# Variants of an antibody Fv against NapD

The target is the chaperone NapD from Betaproteobacteria: MNIFSMVIRAVPDHMEDVKAAVLAVPGVELHLEHEGRLIITIEDVPGVRSSDLLKQIQDIPHIASATLAYEYCDEEMPPPPSVKSKKSEERLS

Starting Fv, numbered sequentially along each chain: VH: QVQLVQSGAEVKKPGASVKVSCKAFGYTFTDKPIHWVRQAPGQGLEWVGWILPDRGATNYAQKFQGRVTMTRDTSISTAYMELSRLRSDDTAVYYCARFEMAWLKFDIWGQGTMVTVSS VL: DIQMTQSPSSVSASVGDRVTIACRASESVHNELNWYQQRPGKAPQLLIYAADSLESGVPSRFSGSGSGTDFTLTINSLQPEDFATYYCQQAQQQPTTFGGGTKLEIK

Predicted structure:
């Protein structure tokens, strides 16, 4: 399961229609709206990968830019050291 | 006052490991990514990787894969970078930097930690 | 990965001069290009973000311009504290990458 963290900028005067279109995409969660920028995450949904949803976002009319800030897998817990032994981090998927 | 305070300078022998700490003050540590960037003496800036403090997710530059581990302790607002199997060309100042995601910028930098690897 | 190329690698100038520093990306980074100043012995410090936006507290003699692949940092009327190394950094694509730096020295 992949998670994409993105920053979306709308063309001026189109922020509300861009926001509405972005939030209509399955797997999208809005985290912050700040000065013409939307910070969102996109996760896999049943039958559709987050990478395909990313393309869907990028094709929305009046997006000035769409920047992929982070991409990570939900199972990417740091491997625990044998010395420090935080077992909860090894296999929590 | 928002700041990142790093652990002190380290002198290590080849083959050893080093663990640098980066403590956050003045903001919610789990809200913003932490990146690590190094600078060899007289050289430019080289990205090492990032950690997302809320989930512990990491991503490392390819040249450090298998030698670097980034962790955090959210109870003390501290990020860590550990580099193993040190060699002389790992001698550098290691910086942590806060990533401000709304504008995709490194807005706050730690003071740097000099790591010297010598026989 | 996006390669960032700065030119020149070093420049000598006098107080009061205007200096321009170029940064070129191997592929488009749109406007997601940042500039940092690093004074000797200090951590980098953000000057410009989003190609042309001035970070709070940075003097107005600094300006950025460009988009796509070609970017410029301009310093009008150099001051003694401006003698430092300058780095560009693209934030459009992971992994983030830095230019090789431009060292600005007093003539």

Nothing was measured in a laboratory: every structure and outcome here is a computed prediction.

1. VH G56H + M101V increased predicted affinity over the starting design and became the running best. In CDR-H3, M101 had touched target S5, V7, I39, A69 and Y70, whereas valine kept only Y70. VH A102 and L104 picked up target I39 and A69, and VH R55 gained a hydrogen bond to target Y72, perhaps offsetting lost contacts from VH H35 and F99 to target Y70. VH position 56 made no steady contact either way.

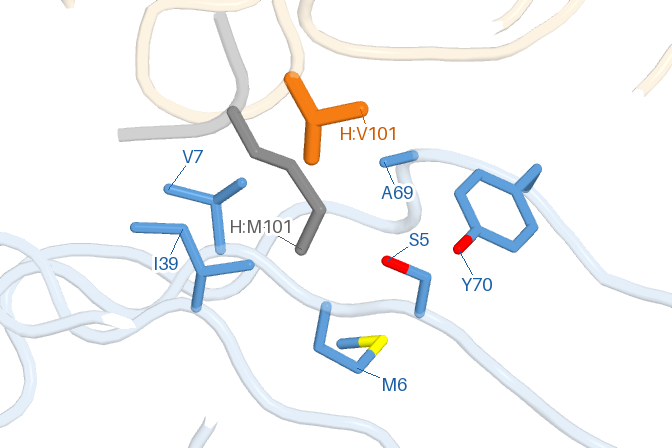
VH M101V near target V7, I39 and Y70, with the old side chain gray, the new one orange and target residues blue. Each close-up shows one of several predicted models, with close polar atoms joined by dashes; the text counts only contacts that most of the models share.

2. VH R55H + VH L104Y + VL Q92Y scored far below the running best, with no reliable binding pose. In CDR-H2, R55 had formed a salt bridge with target D74, which a mostly neutral histidine is unlikely to keep. The two tyrosines may also have crowded target T67, which both original residues touched.

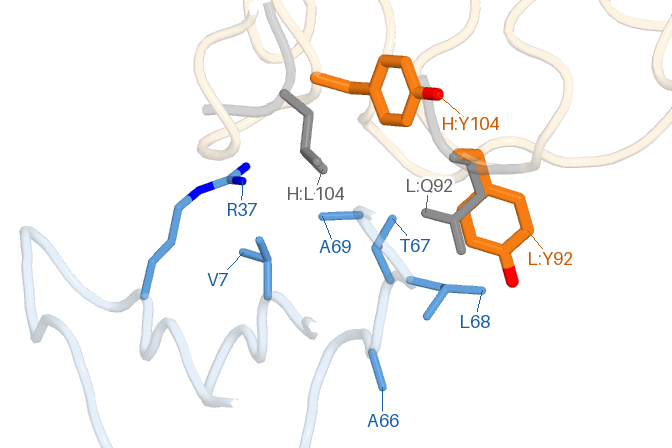
VL Q92Y and VH L104Y, superimposed on the earlier pose, near target V7, T67 and A69.

3. With VH R55Y + VL H30D, predicted affinity decreased sharply, and the complex could not be modelled confidently. Tyrosine lacks the charge that had paired VH R55 with target D74, while aspartate put a negative charge where CDR-L1 had rested against target S65.

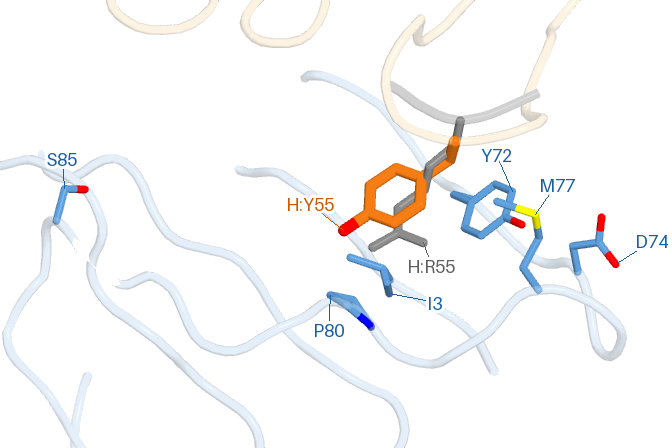
VH R55Y with target Y72 and D74.

4. VH L52N + VH V101P + VL E32D was expected to reduce affinity greatly, and its placement was uncertain. VH L52 had lain against target Y70 and Y72, rings that probably suit a nonpolar partner. Proline could have distorted CDR-H3, and the shorter aspartate might not reach target R37, the salt-bridge partner of VL E32.

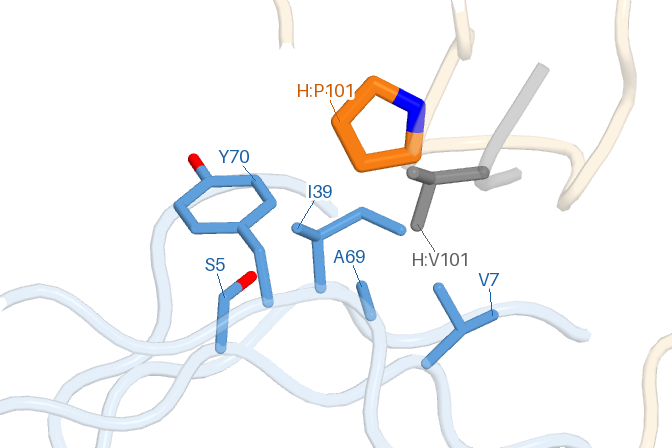
VH V101P beside target I39, A69 and Y70.

5. The mutant VH D31N + VH L104G + VL Q94V scored far below the running best and yielded no dependable pose. Glycine removed a side chain that had covered target V7, T67 and A69. In CDR-L3, valine lacked the amide that probably let Q94 hydrogen-bond to the backbone of target A69. VH D31 had made no steady contact.

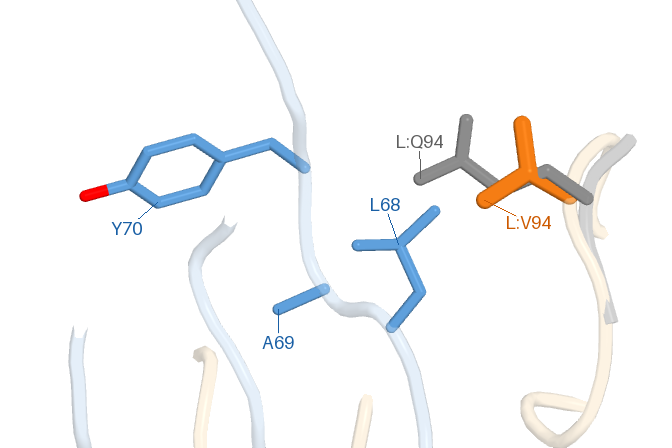
VL Q94V, placed on the earlier pose, with target L68, A69 and Y70.

6. VH P33A + R55L brought a large decrease in predicted affinity, leaving the binding geometry unresolved. P33 in CDR-H1 had touched target Y70. Leucine at VH 55 might still lean on target Y72, but its side chain can neither hydrogen-bond to it nor pair with target D74.

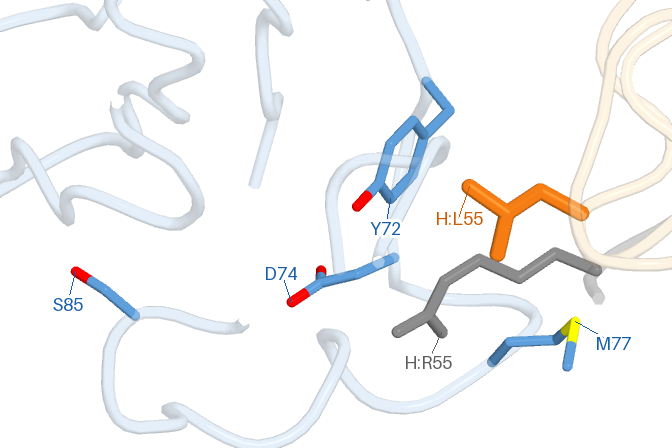
VH R55L near target Y72 and D74.

7. For VH A57S + V101N, predicted affinity fell steeply, and no trustworthy complex emerged. The original residues had touched target Y72 and Y70, respectively. Both changes put polar groups at nonpolar contacts, where shedding water may have been costly.

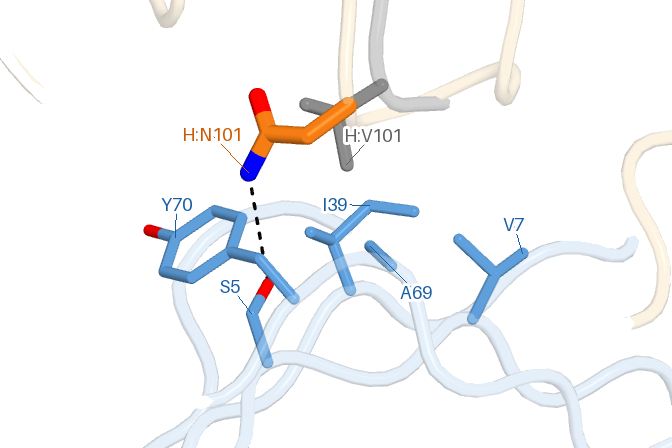
VH V101N with target V7, I39 and Y70.

8. VH V101M + A102L + W103F was expected to enhance affinity, and all three changes were carried forward. The pose shifted, and methionine regained its broad contacts. Leucine kept the backbone hydrogen bond to target R37 and reached target L32 and H34, while phenylalanine lost tryptophan's contact with H34. VH H35 and F99 re-engaged target Y70, and VL Q92 gained a hydrogen bond to the backbone of target A66. Fuller packing plausibly helped.

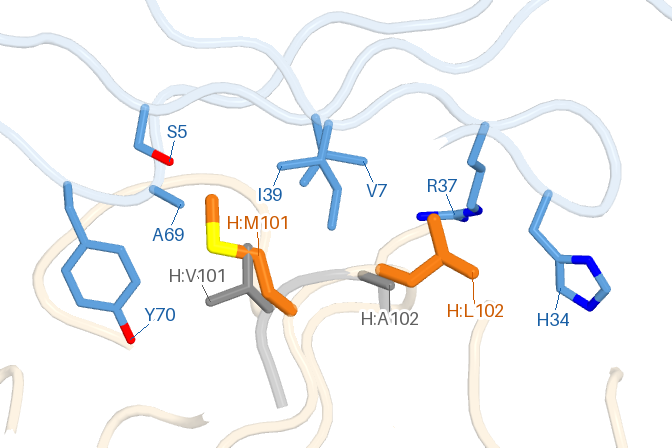
VH V101M and A102L among target V7, H34, R37, I39 and Y70.

9. VH L102I + VH F103W + VL N31A scored above the running best and replaced it. Isoleucine kept leucine's partners, the larger tryptophan recovered target H34, and VH M101 added target M6. These gains may have outweighed the hydrogen bond to target R9 that was lost with VL N31.

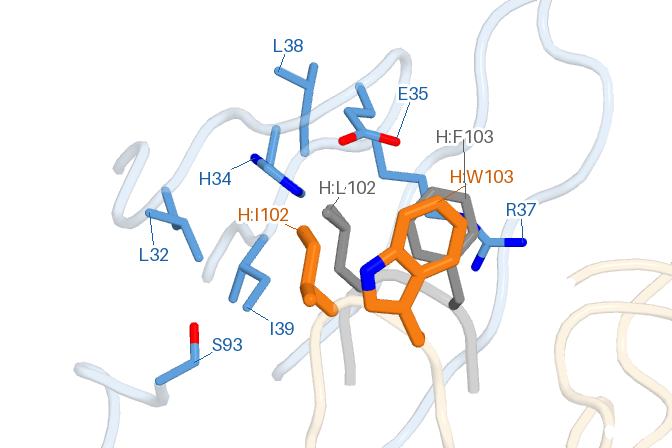
VH L102I and F103W with target L32, H34, E35 and R37.

10. With VH L52H + D54I + I102L, predicted affinity decreased greatly. Histidine hydrogen-bonded to target Y70 but left Y72, leucine lost target L32, and VH position 54 had no steady partner before or after. VH P33 and H35 also lost contacts with target Y70, and VH R55 its salt bridge, suggesting a wider disturbance.

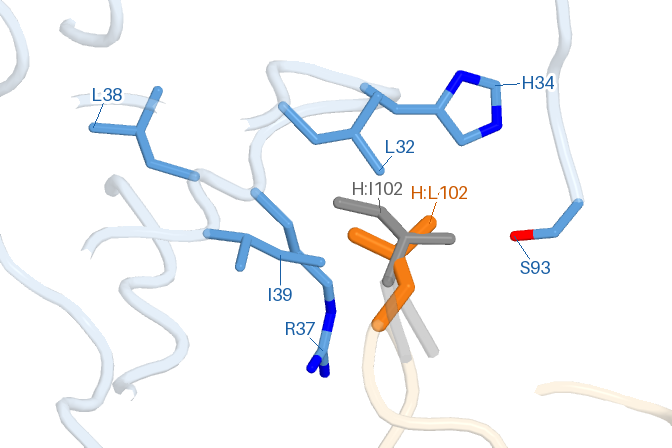
VH I102L beside target L32, H34, R37 and I39.

11. VH D54E + W103V scored far below the running best. The pose shifted, and valine touched only target R37, where tryptophan had also spanned H34 and E35. Since VH position 54 again made no steady contact, losing the broad ring was the likelier cause.

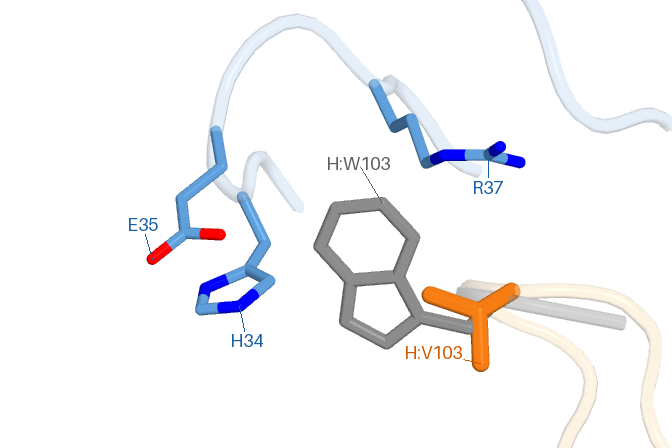
VH W103V with target H34, E35 and R37.

12. VH M101V + VL A91T increased predicted affinity, and the mutant became the running best. In a shifted pose, valine kept only target I39, and VH H35 and F99 lost contacts with target Y70. VL position 91 merely grazed target T67 with either residue. The contacts did not explain the gain.

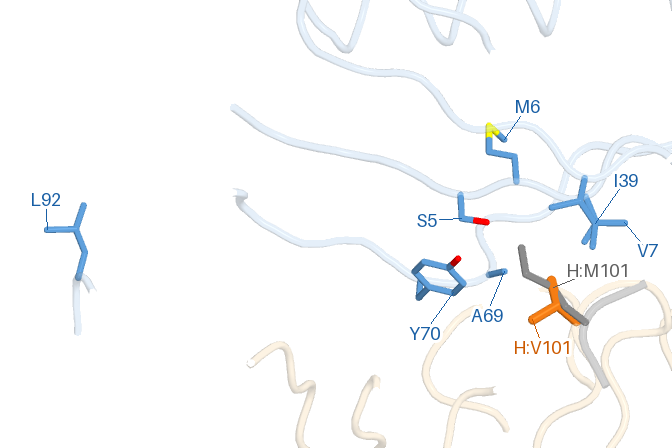
VH M101V near target V7, I39, A69 and Y70.

13. VH L52F + F99M was expected to reduce affinity substantially. Phenylalanine still touched target Y70 and Y72, and methionine, along with VH L104, settled against target A69. VH R55 lost its hydrogen bond to target Y72, possibly displaced by the bulkier ring, though this hardly accounted for so large a drop.

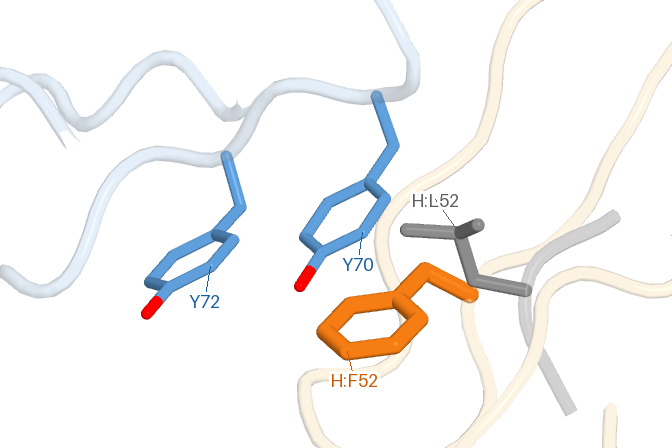
VH L52F with target Y70 and Y72.

14. VH L104G + VL Q94H sharply decreased predicted affinity and gave no reliable pose. Glycine again stripped away the side chain covering target V7 and T67, and histidine may have been unable to reproduce glutamine's hydrogen bond to the backbone of target A69.

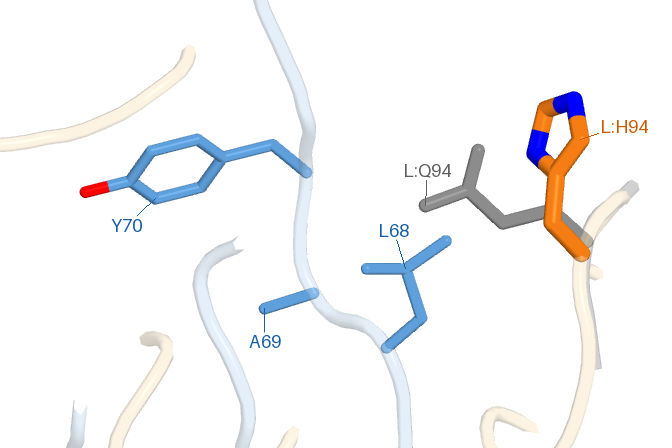
VL Q94H, overlaid on the earlier pose, near target L68, A69 and Y70.

15. The mutant VH L52N + R55Y + H56D scored far below the running best and could not be placed with confidence. CDR-H2 gave up the leucine lying against target Y70 and Y72 and the arginine paired with target D74. VH H56 had no steady contact, but aspartate there made the loop still more negative, probably a poor match for that target acid.

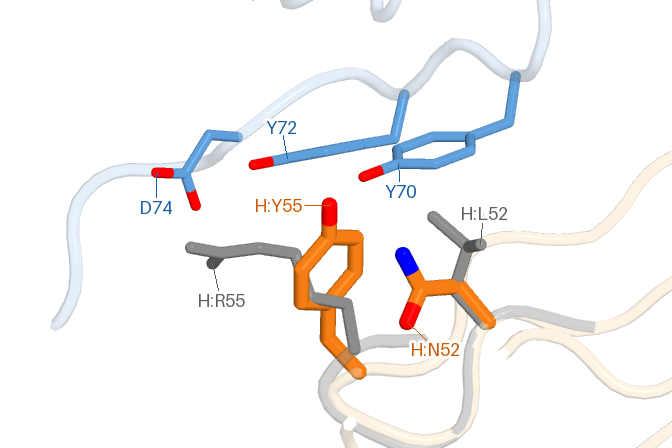
VH R55Y and L52N, set on the earlier pose, with target Y70, Y72 and D74.

16. With VH I102L + VL E32D, predicted affinity decreased. Leucine kept isoleucine's partners, although VH W103 lost target H34. VL E32 by now formed salt bridges with both target R9 and R37, and aspartate traded them for a hydrogen bond to target T67. Reach, as well as charge, seemed to matter.

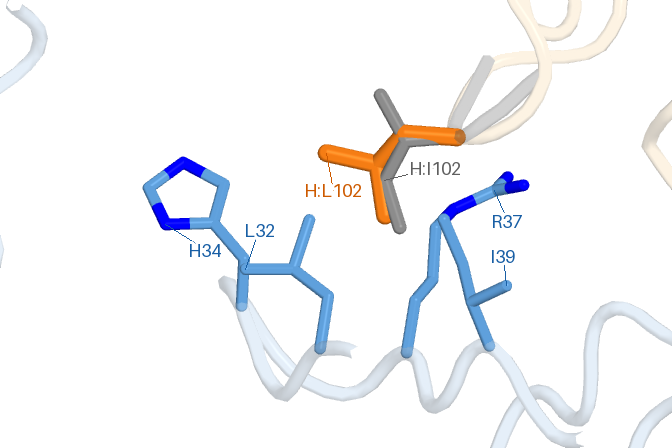
VH I102L near target L32, H34, R37 and I39, with the previous binder superimposed on the new pose.

17. VH R55V + VL E32W was expected to reduce affinity greatly, and its pose remained uncertain. Both changes replaced charged side chains with hydrophobic ones, presumably forfeiting the salt bridges to target D74, R9 and R37.

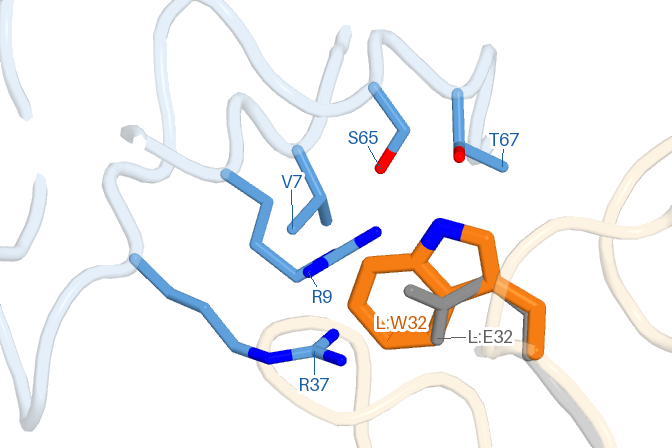
VL E32W, placed on the earlier pose, near target R9, R37 and T67.

The overall best was mutant 12, with predicted affinity far above that of the start. Its net changes were VH G56H + M101V + A102I and VL N31A + A91T.

Final Fv: VH: QVQLVQSGAEVKKPGASVKVSCKAFGYTFTDKPIHWVRQAPGQGLEWVGWILPDRHATNYAQKFQGRVTMTRDTSISTAYMELSRLRSDDTAVYYCARFEVIWLKFDIWGQGTMVTVSS VL: DIQMTQSPSSVSASVGDRVTIACRASESVHAELNWYQQRPGKAPQLLIYAADSLESGVPSRFSGSGSGTDFTLTINSLQPEDFATYYCQQTQQQPTTFGGGTKLEIK

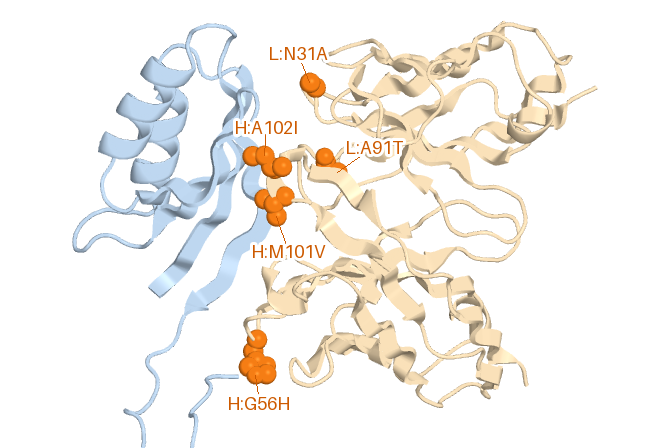
The final complex, with NapD pale blue, the Fv pale orange and side chains that differ from the start as orange spheres.

Against NapD, the predictions favored nonpolar packing on the target's strands, supported by salt bridges. Because changes always came in groups, each residue preference is an inference. In CDR-H3, the favored residues were a branched hydrophobic side chain at VH 102 against target L32, H34 and I39, tryptophan at VH 103 across target H34, E35 and R37, and leucine at VH 104 on target V7 and T67. VH 101 accepted valine or methionine, whereas mutants with proline or asparagine fared poorly.

Around target Y70 and Y72, the predictions favored keeping VH P33, W50, L52 and A57, although W50 was never varied. The preferred polar partners were VH R55 for target Y72 and D74, VL E32 for target R9 and R37, and VL Q92 and Q94 for target T67 and the nearby backbone. The changes to avoid, as modelled, were removing either charge, shortening VL E32, replacing those glutamines, putting small residues at VH 103 or 104, and making VH 52 polar or aromatic.